# Reading a minibinder's interface with archaeal transcription factor E

Let's begin with a phenylalanine. It sits on a helix of our target, transcription factor E from Archaea, offering an aromatic ring beside a short strand and a proline-bearing loop. Our binder, a helical miniprotein of 79 residues, lies across this patch and reaches on to neighbouring helices.

Here is the target: MAEELGLELNDVRRALFILYENDLATYRRVRDEDSGWLTYLWTFHYDNIPENLQEEMYRLLDALSEREEYERTHEFYLCEVCSLRFEFGEAMDFGFECPECGSPLDAMENDRLREAMSQRIGELREELNVDVTG

And here is the starting binder: SKEEEAEEIAAAIAGKKRFREWLIKKIEENEKYLKLFEKFNLKEDAEYERSAIEDLKDHLENAEAELAKLEVEQEIVNN

In silico complex, binder last:
């Protein structure tokens, strides 16, 4: 049926547009000399893929590193009823009671979360070859 | 007394406004990570962020509903 073929064409166009949005592909319009129809010619920039991906991976590394430092330098309090977590200053602003349910906020440790983040940060640095020379 | 009731309602409103702003901030932070995890096809991490965002949005809806109720009560007490 034409519907199934049309869905496949839409998926291809969607993928090409995603590549275009990420500077991995460009296109230009070309008129077919015989029919006069416009044709889209796609050019893929494979030589740009590592650099663009690497830049985004540095952004991910920066975000994870900021999050790990935040977790390391703050104390946290938990409402176990609502599963809401507050830093110390936020907990103090709420009087150490959950602003949703009123339950007392209990101090919590985040050692396992910090270890998991540190591991992922280390893995990402290895992929980016950061600190290999230092 | 009516004065005590007005003070309690005003304090509750202030607390809910702080909580609402806190929820909005947390949603924005989680959405930032979700975009990165989706871009790098980190499916388990992305699903965790989606679930957390959904829970926070449910809390935000509740906080907005409670704030609306408190604001009506404040108008009644003050008038």
């Amino acid at each position: 049926m034409a519907e199934e073929l049309g869905l496949e064409l839409n998926d291809v166009r969607r993928a090409l547009f995603i590549l275009y949005e990420n500077d991995l592909a460009t296109y230009r319009r070309v008129r077919d000399e015989d029919s006069g129809w416009l044709t889209y010619l796609w050019t893929f920039h494979y030589d740009n893929i590592p650099e663009n991906l690497q830049e985004e991976m540095y952004r991910l590394l920066d975000a994870l590193s900021e999050r790990e430092e935040y977790e390391r330098t703050h104390e946290f309090y938990l409402c176990e009823v609502c599963s809401l977590r507050f830093e110390f200053g936020e907990a103090m602003d709420f009087g150490f009671e959950c602003p949703e349910c009123g339950s007392p906020l209990d101090a919590m440790e985040n050692d396992r979360l910090r270890e998991a983040m540190s591991q992922r940060i280390g893995e990402l640095r290895e992929e980016l070859n950061v600190d290999v020379t230092g | 007394s009516k004065e005590e009731e007005a003070e309690e309602i005003a304090a509750a409103i202030a607390g809910k406004k702080r909580f609402r702003e806190w929820l909005i901030k947390k949603i924005e932070e989680n959405e930032k990570y979700l975009k990165l995890f989706e871009k790098f096809n980190l499916k388990e991490d992305a699903e965790y962020e989606r679930s957390a965002i959904e829970d926070l949005k449910d809390h935000l809806e509740n906080a907005e509903a409670e704030l609306a109720k408190l604001e009506v009560e404040q108008e009644i007490v003050n008038n």

Every structure and every change in binding we discuss comes from a computational model, and none is a measurement.

That phenylalanine is target F94. With L84, F86, P99 and E100, it forms a patch that meets the binder's first helix around F19 and W22. Farther along, binder Y33, L36, F37 and F40 lie against the target helix carrying L60 and A63. At each step we mutate the best design so far, which we call the reference. Mutations always belong to the binder.

## K39Y, F40M and L42E

The K39Y, F40M, L42E variant, modelled in complex with the target, is seemingly a weaker binder. In the reference, K39 forms a salt bridge with target E56, and F40 rests against E56, M57 and L60. Now the binder shifts: Y39 meets target F17, while M40 and E42 meet Y20. Binder Y33 leaves target A63 and R67, and binder D45 loses its bridge to R120. The new contacts apparently don't repay those losses, so we keep the starting design.

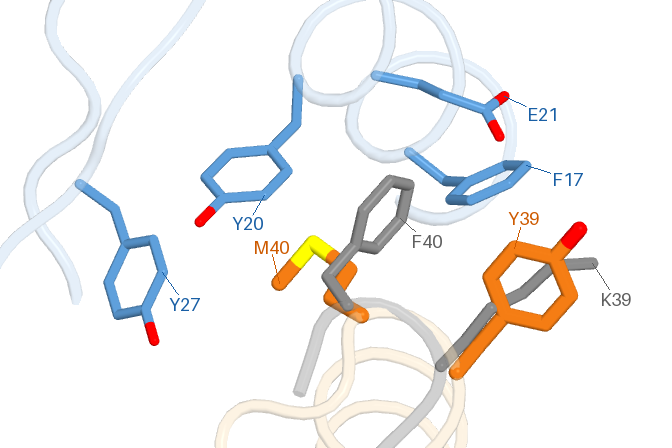
F40M and K39Y near target F17, Y20, E21 and Y27, with the old binder laid onto the new pose; old side chains are gray, new ones orange and target residues blue. Throughout, dashed lines are the polar contacts of just the one model drawn; the text counts only contacts that most of the models share.

## E8R and W22L

The predicted effect of E8R and W22L on binding, judged against the reference, is an improvement. Position 8 has no lasting contact either way. Leucine at 22 gives up tryptophan's contacts with target L84 and R85 and its hydrogen bond to E90, but still lies against F86 and E90. Meanwhile, binder K26 gains a hydrogen bond to the backbone of R85. Perhaps the smaller side chain lets the helix settle, though we can't separate the two mutations. Both go into the reference.

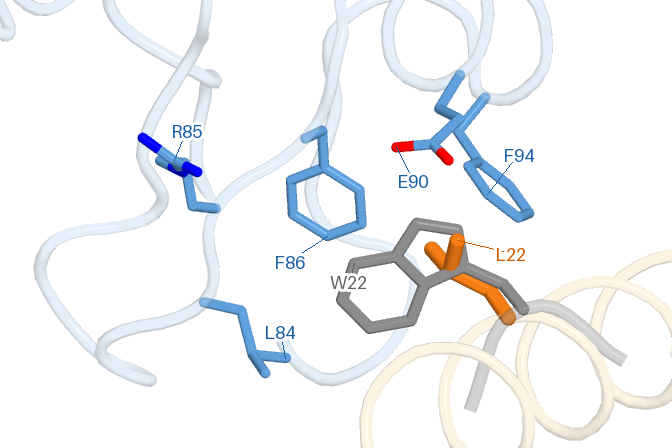
W22L beside target L84, R85, F86, E90 and F94.

## K26D

If you make K26D in this binder, predicted binding goes down sharply. Lysine donates that hydrogen bond to target R85, and with aspartate the model finds no reliable placement for the binder. Aspartate is short, cannot donate the bond, and brings negative charge near target E90, all plausible reasons. We keep lysine.

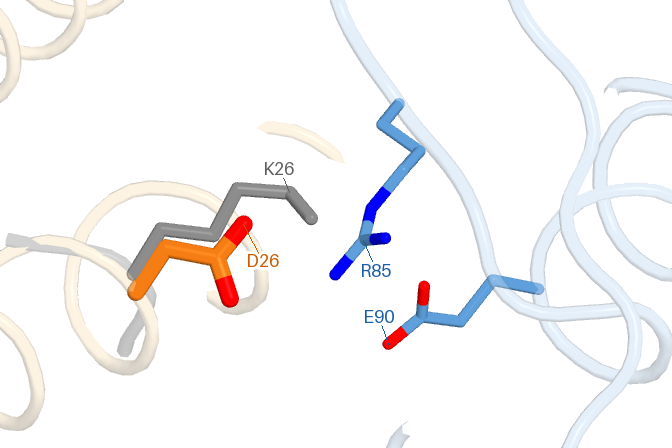
K26D near target R85 and E90, with the variant laid onto the earlier pose.

## F19I, Y33L and H59A

Modelled engagement of the target by the F19I, Y33L, H59A variant wanes drastically. Look at what the original residues do. F19 nestles among target L84, F86, F94, P99 and E100. Y33 hydrogen-bonds to the backbone of A63, and H59, on the second helix, to E100 and the backbone of C82. With all those rings gone, the binder's position becomes uncertain. We can't apportion the blame, and the reference stands.

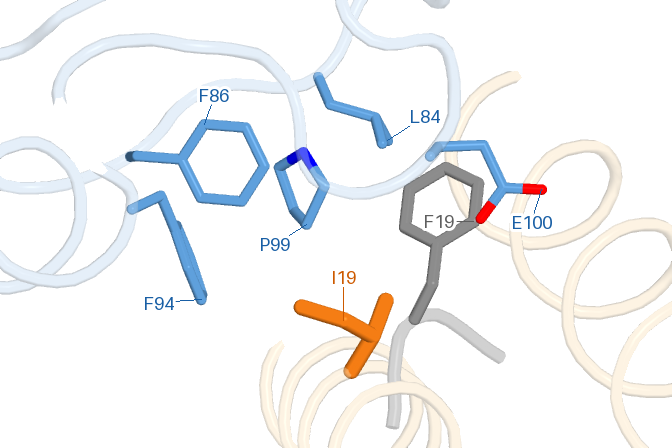
F19I among target L84, F86, F94, P99 and E100.

## E49D

Our model suggests that E49D hinders recognition of the target. This second-helix acid forms a salt bridge with target R67 at either length. Elsewhere, binder K32 gains a bridge to E66, while Y33 loses its hydrogen bond to A63. The shorter acid may pull the interface slightly out of register in this background. Glutamate stays in the reference.

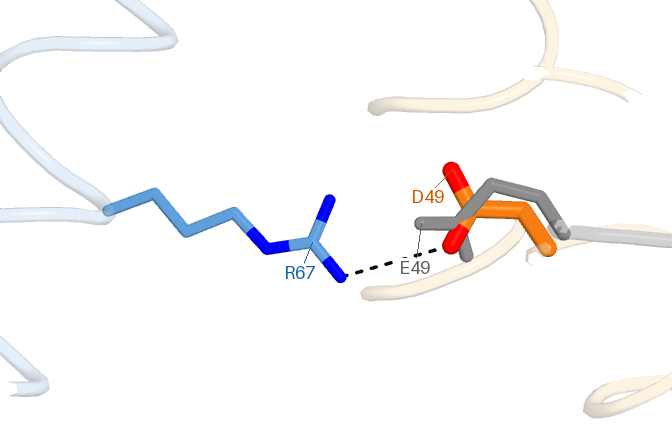
E49D beside target R67, with the old binder laid onto the new pose.

## F19L, E49D and L56M

The F19L, E49D, L56M variant, modelled with the target, appears to be a much weaker binder. D49 holds its bridge to target R67, and binder position 56 only grazes L84 before and after. The conspicuous change is at 19, where leucine retains only target P99 from the whole pocket. Losing the broad ring probably adds to the cost we just saw for E49D. We adopt none of these.

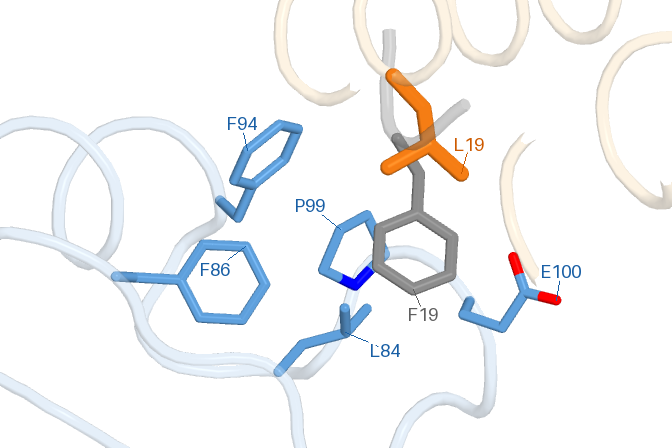
F19L among target L84, F86, F94, P99 and E100.

## L22Y, K39H and F40N

The computed effect of L22Y, K39H and F40N on binding is a large reduction. Y22 keeps its neighbours, target F86 and E90, and adds a hydrogen bond to the backbone of R85. But H39 and N40 let go of the target, giving up the E56 bridge and the nonpolar contact around M57 and L60. The binder shifts, and its K26 and Y33 lose their backbone hydrogen bonds. The added bond seems poor compensation, and the reference is unchanged.

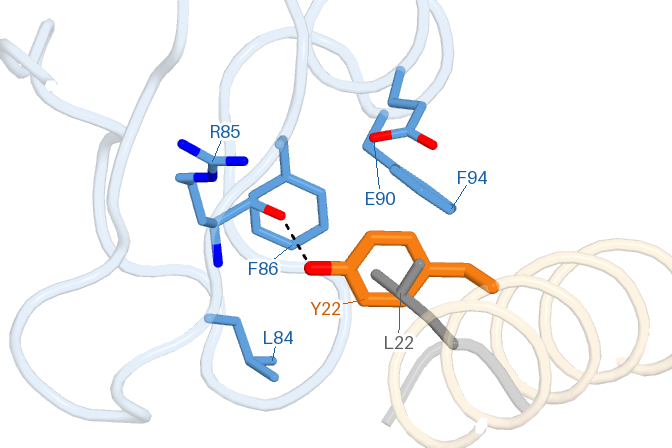
L22Y beside target L84, R85, F86, E90 and F94.

## G15D and L36A

Make G15D and L36A together, and predicted binding falls steeply. In the reference, G15 just brushes target F94, and L36 leans on L60. The variant has no dependable docking arrangement. Aspartate may crowd a charge against the aromatic ring, and alanine may be too short to cover L60. Either could be responsible, and we keep neither.

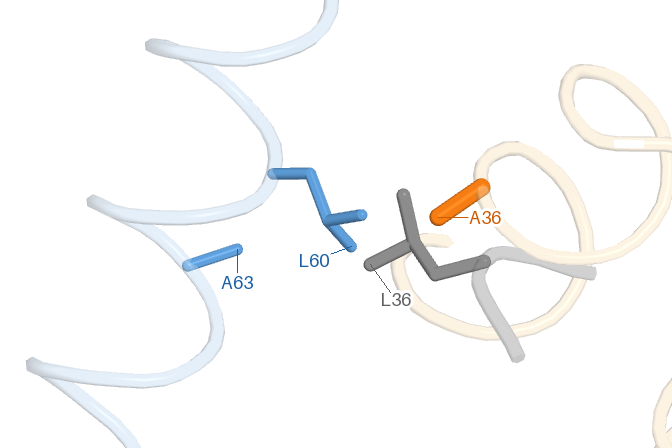
L36A near target L60 and A63.

## K26L and L36I

For the K26L, L36I variant, computed engagement of the target drops greatly, and the model cannot place the binder with any assurance. Leucine at 26, like aspartate, has no side-chain donor for the backbone of target R85. Isoleucine at 36 is still nonpolar, but branches closer to the backbone and may fit L60 differently. The reference stays.

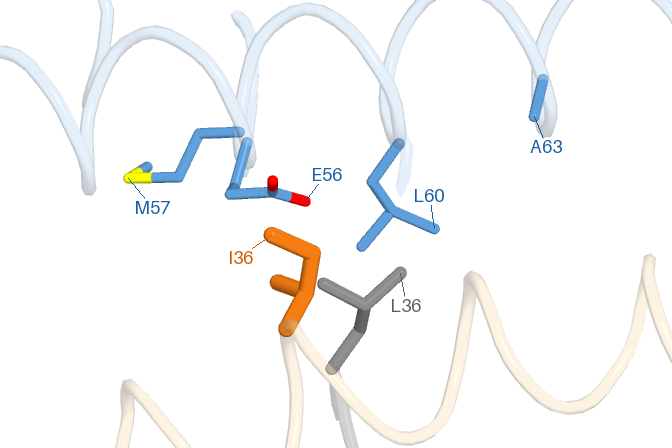
L36I near target E56, M57, L60 and A63.

## K26R

Our model suggests that K26R leaves recognition of the target about the same. Arginine preserves the hydrogen bond to target R85 and adds a salt bridge to E90, with no clear benefit. Taken with aspartate and leucine, this suggests the position wants a long, positive hydrogen-bond donor. We continue with lysine.

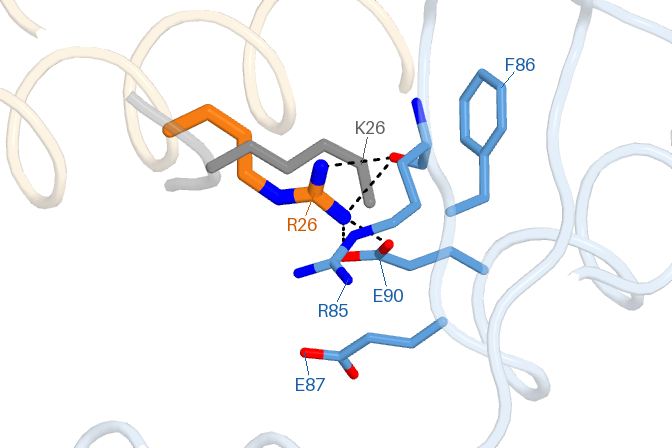
K26R beside target R85, F86, E87 and E90.

## F37E and K39E

The F37E, K39E variant is seemingly a far weaker binder when modelled with the target, and no convincing complex emerges. F37 normally covers target L60 and L64, and K39 pairs with E56. We now have an acid facing leucines and another facing an acid, so poor burial and repulsion are both likely. Neither mutation is carried forward.

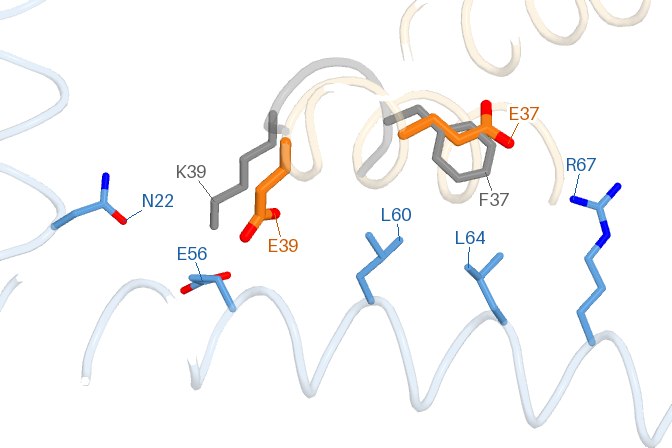
F37E and K39E near target N22, E56, L60, L64 and R67, with the variant laid onto the earlier pose.

## G15L, F19I and K39R

Judged against the reference, the predicted effect of G15L, F19I and K39R is a severe reduction in binding. The placement is too uncertain for us to read new contacts. Arginine could in principle still pair with target E56. More suspect are the bulk added at 15 and the ring removed from 19, both beside target F94, though neither is isolated here. We retain the reference.

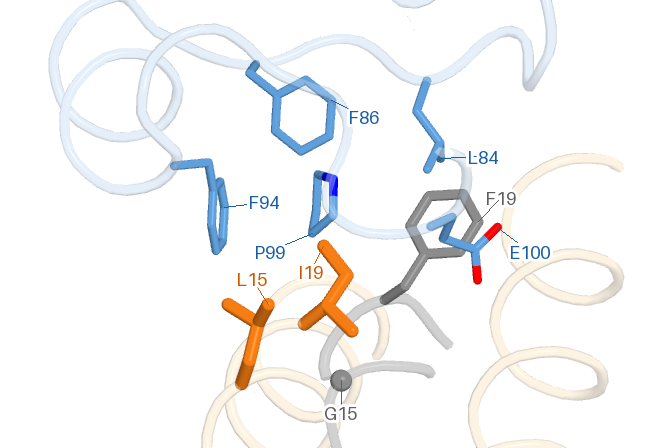
F19I and G15L near target L84, F86, F94, P99 and E100.

## F19M

If you make F19M alone, predicted binding goes down a long way, and the binder has no well-defined seat. Here we can assign the effect to one position. Methionine is hydrophobic and fairly large, so greasiness evidently isn't enough. The pocket between target L84, F94 and P99 seems to need a flat, rigid ring. Phenylalanine stays.

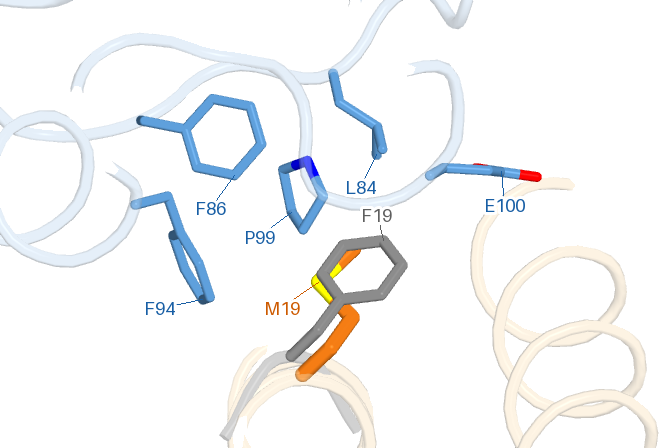
F19M among target L84, F86, F94, P99 and E100, with the variant laid onto the earlier pose.

## N30H

With N30H, modelled engagement of the target intensifies. Both asparagine and histidine make only glancing contact with target R67 in this comparison, so the contacts don't explain the gain. H30 joins R8 and L22 in the reference.

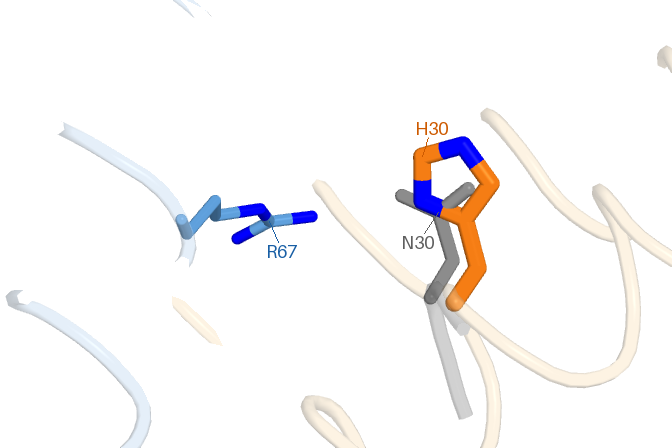
N30H beside target R67.

## F19Y, K32D and F37V

Our model suggests that F19Y, K32D and F37V together badly hinder recognition, leaving no trustworthy picture of the complex. Tyrosine keeps the ring at 19 but brings a hydroxyl into a largely nonpolar pocket. Aspartate at 32 replaces a salt bridge to target E66 with like charges, and valine at 37 offers less cover for L60 and L64. Any of these could hurt, so the reference holds.

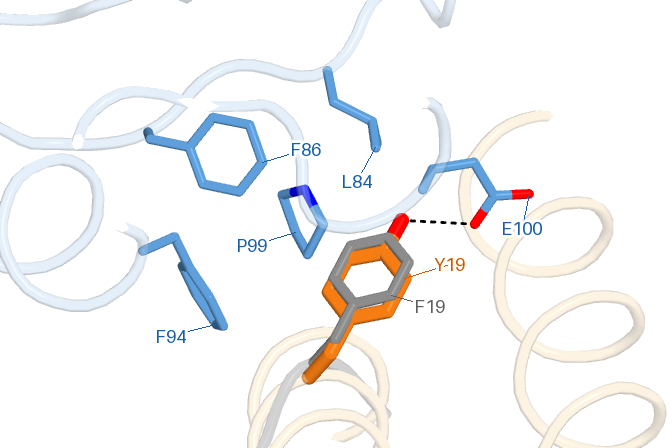
F19Y among target L84, F86, F94, P99 and E100.

## K43V and E49M

Modelled in complex, the K43V, E49M variant looks like a much weaker binder. K43 has no regular partner, and valine merely skims target R14. Methionine at 49 abandons the salt bridge to R67, and binder Y33 again loses its hydrogen bond to A63. The missing charge at 49 is the likelier cause, and we take neither mutation.

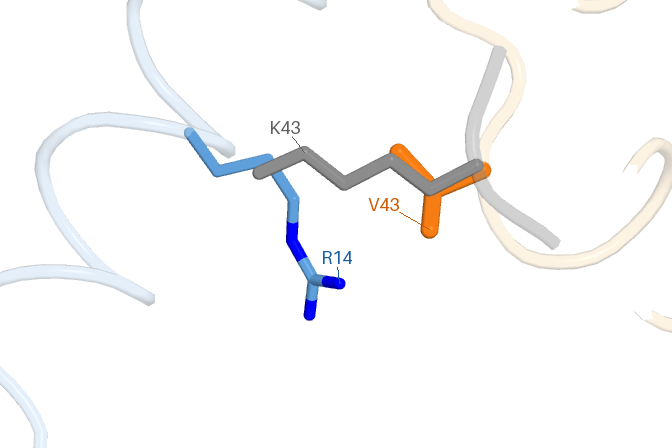
K43V near target R14, with the old binder laid onto the new pose.

## K16Q, N41Q and E49D

The predicted effect of K16Q, N41Q and E49D on binding is an improvement. Q16 keeps lysine's hydrogen bond to the backbone of target P99, and D49 keeps the bridge to R67. In the binder's loop, Q41 loses asparagine's hydrogen bond to target R14. These contacts don't account for the gain. Recall that E49D alone was unfavorable before H30 arrived: its companions may outweigh it, or its effect may depend on context. All three enter the reference.

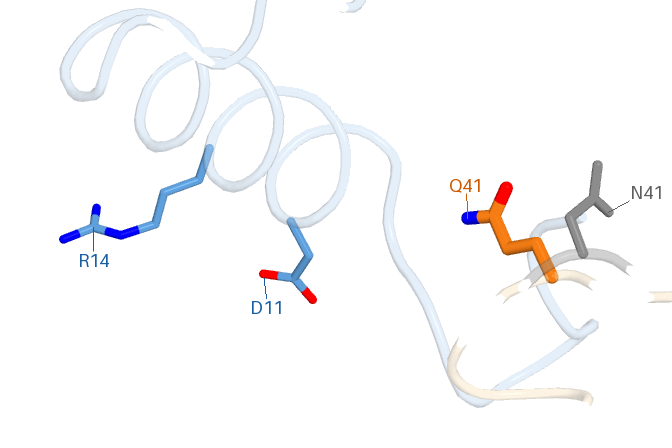
N41Q near target D11 and R14.

## Y33I

If you make Y33I, predicted binding stays roughly put. Isoleucine can't form tyrosine's hydrogen bond to target A63, but still lies against A63, L64 and R67. Nearby contacts reshuffle: binder F37 picks up L60 as F40 leaves it, L36 reaches R59, and K39 touches E56 without its salt bridge. So nonpolar contact at 33 seems sufficient in this background. We keep tyrosine.

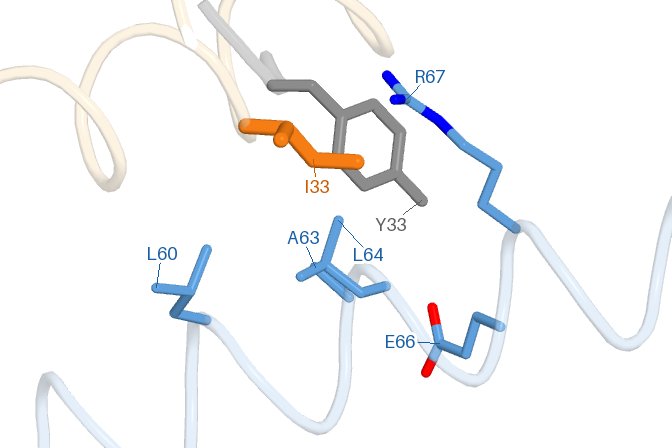
Y33I beside target L60, A63, L64, E66 and R67.

## What this target wants

Our best design carries E8R, K16Q, W22L, N30H, N41Q and E49D. It is predicted to bind far better than the start, and the model is confident of its interface.

Here is its sequence: SKEEEAERIAAAIAGQKRFRELLIKKIEEHEKYLKLFEKFQLKEDAEYDRSAIEDLKDHLENAEAELAKLEVEQEIVNN

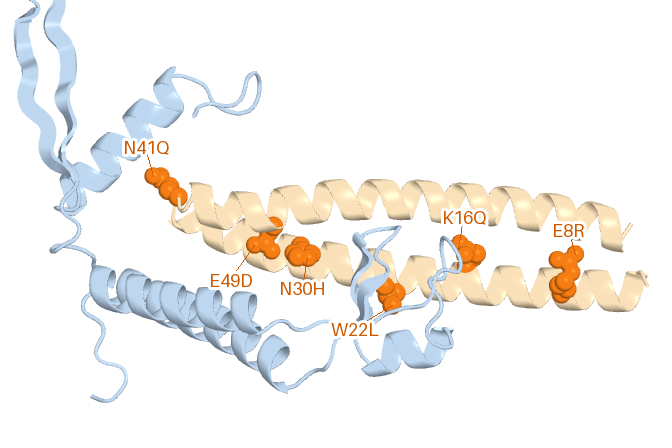
The final complex, with the target pale blue, the binder pale orange and side chains that differ from the start as orange spheres.

So what do the predictions favor? First, phenylalanine at binder position 19, against target L84, F94 and P99. Every variant replacing it fares far worse, although only methionine is tested alone. Around it, they favor leucine at 22 against F86, and lysine or arginine at 26 for the R85 backbone and E90. Binder Q16 and H59 supply further backbone hydrogen bonds, to P99 and C82.

Second, they favor substantial nonpolar side chains at binder 33, 36, 37 and 40, covering the target helix around M57, L60, A63 and L64. Complementary charges flank this patch: binder K39 for target E56, D45 for R120, and an acid at 49 for R67. Histidine is preferred to asparagine at 30, and in the final model it also hydrogen-bonds to R67.

The predictions argue against an acid at 26 and, on the weaker evidence of combined mutations, against acids at 32, 37 or 39, bulk at 15, and shrinking the nonpolar side chains that cover L60. The designs they favor keep both patches occupied and adjust the residues around them.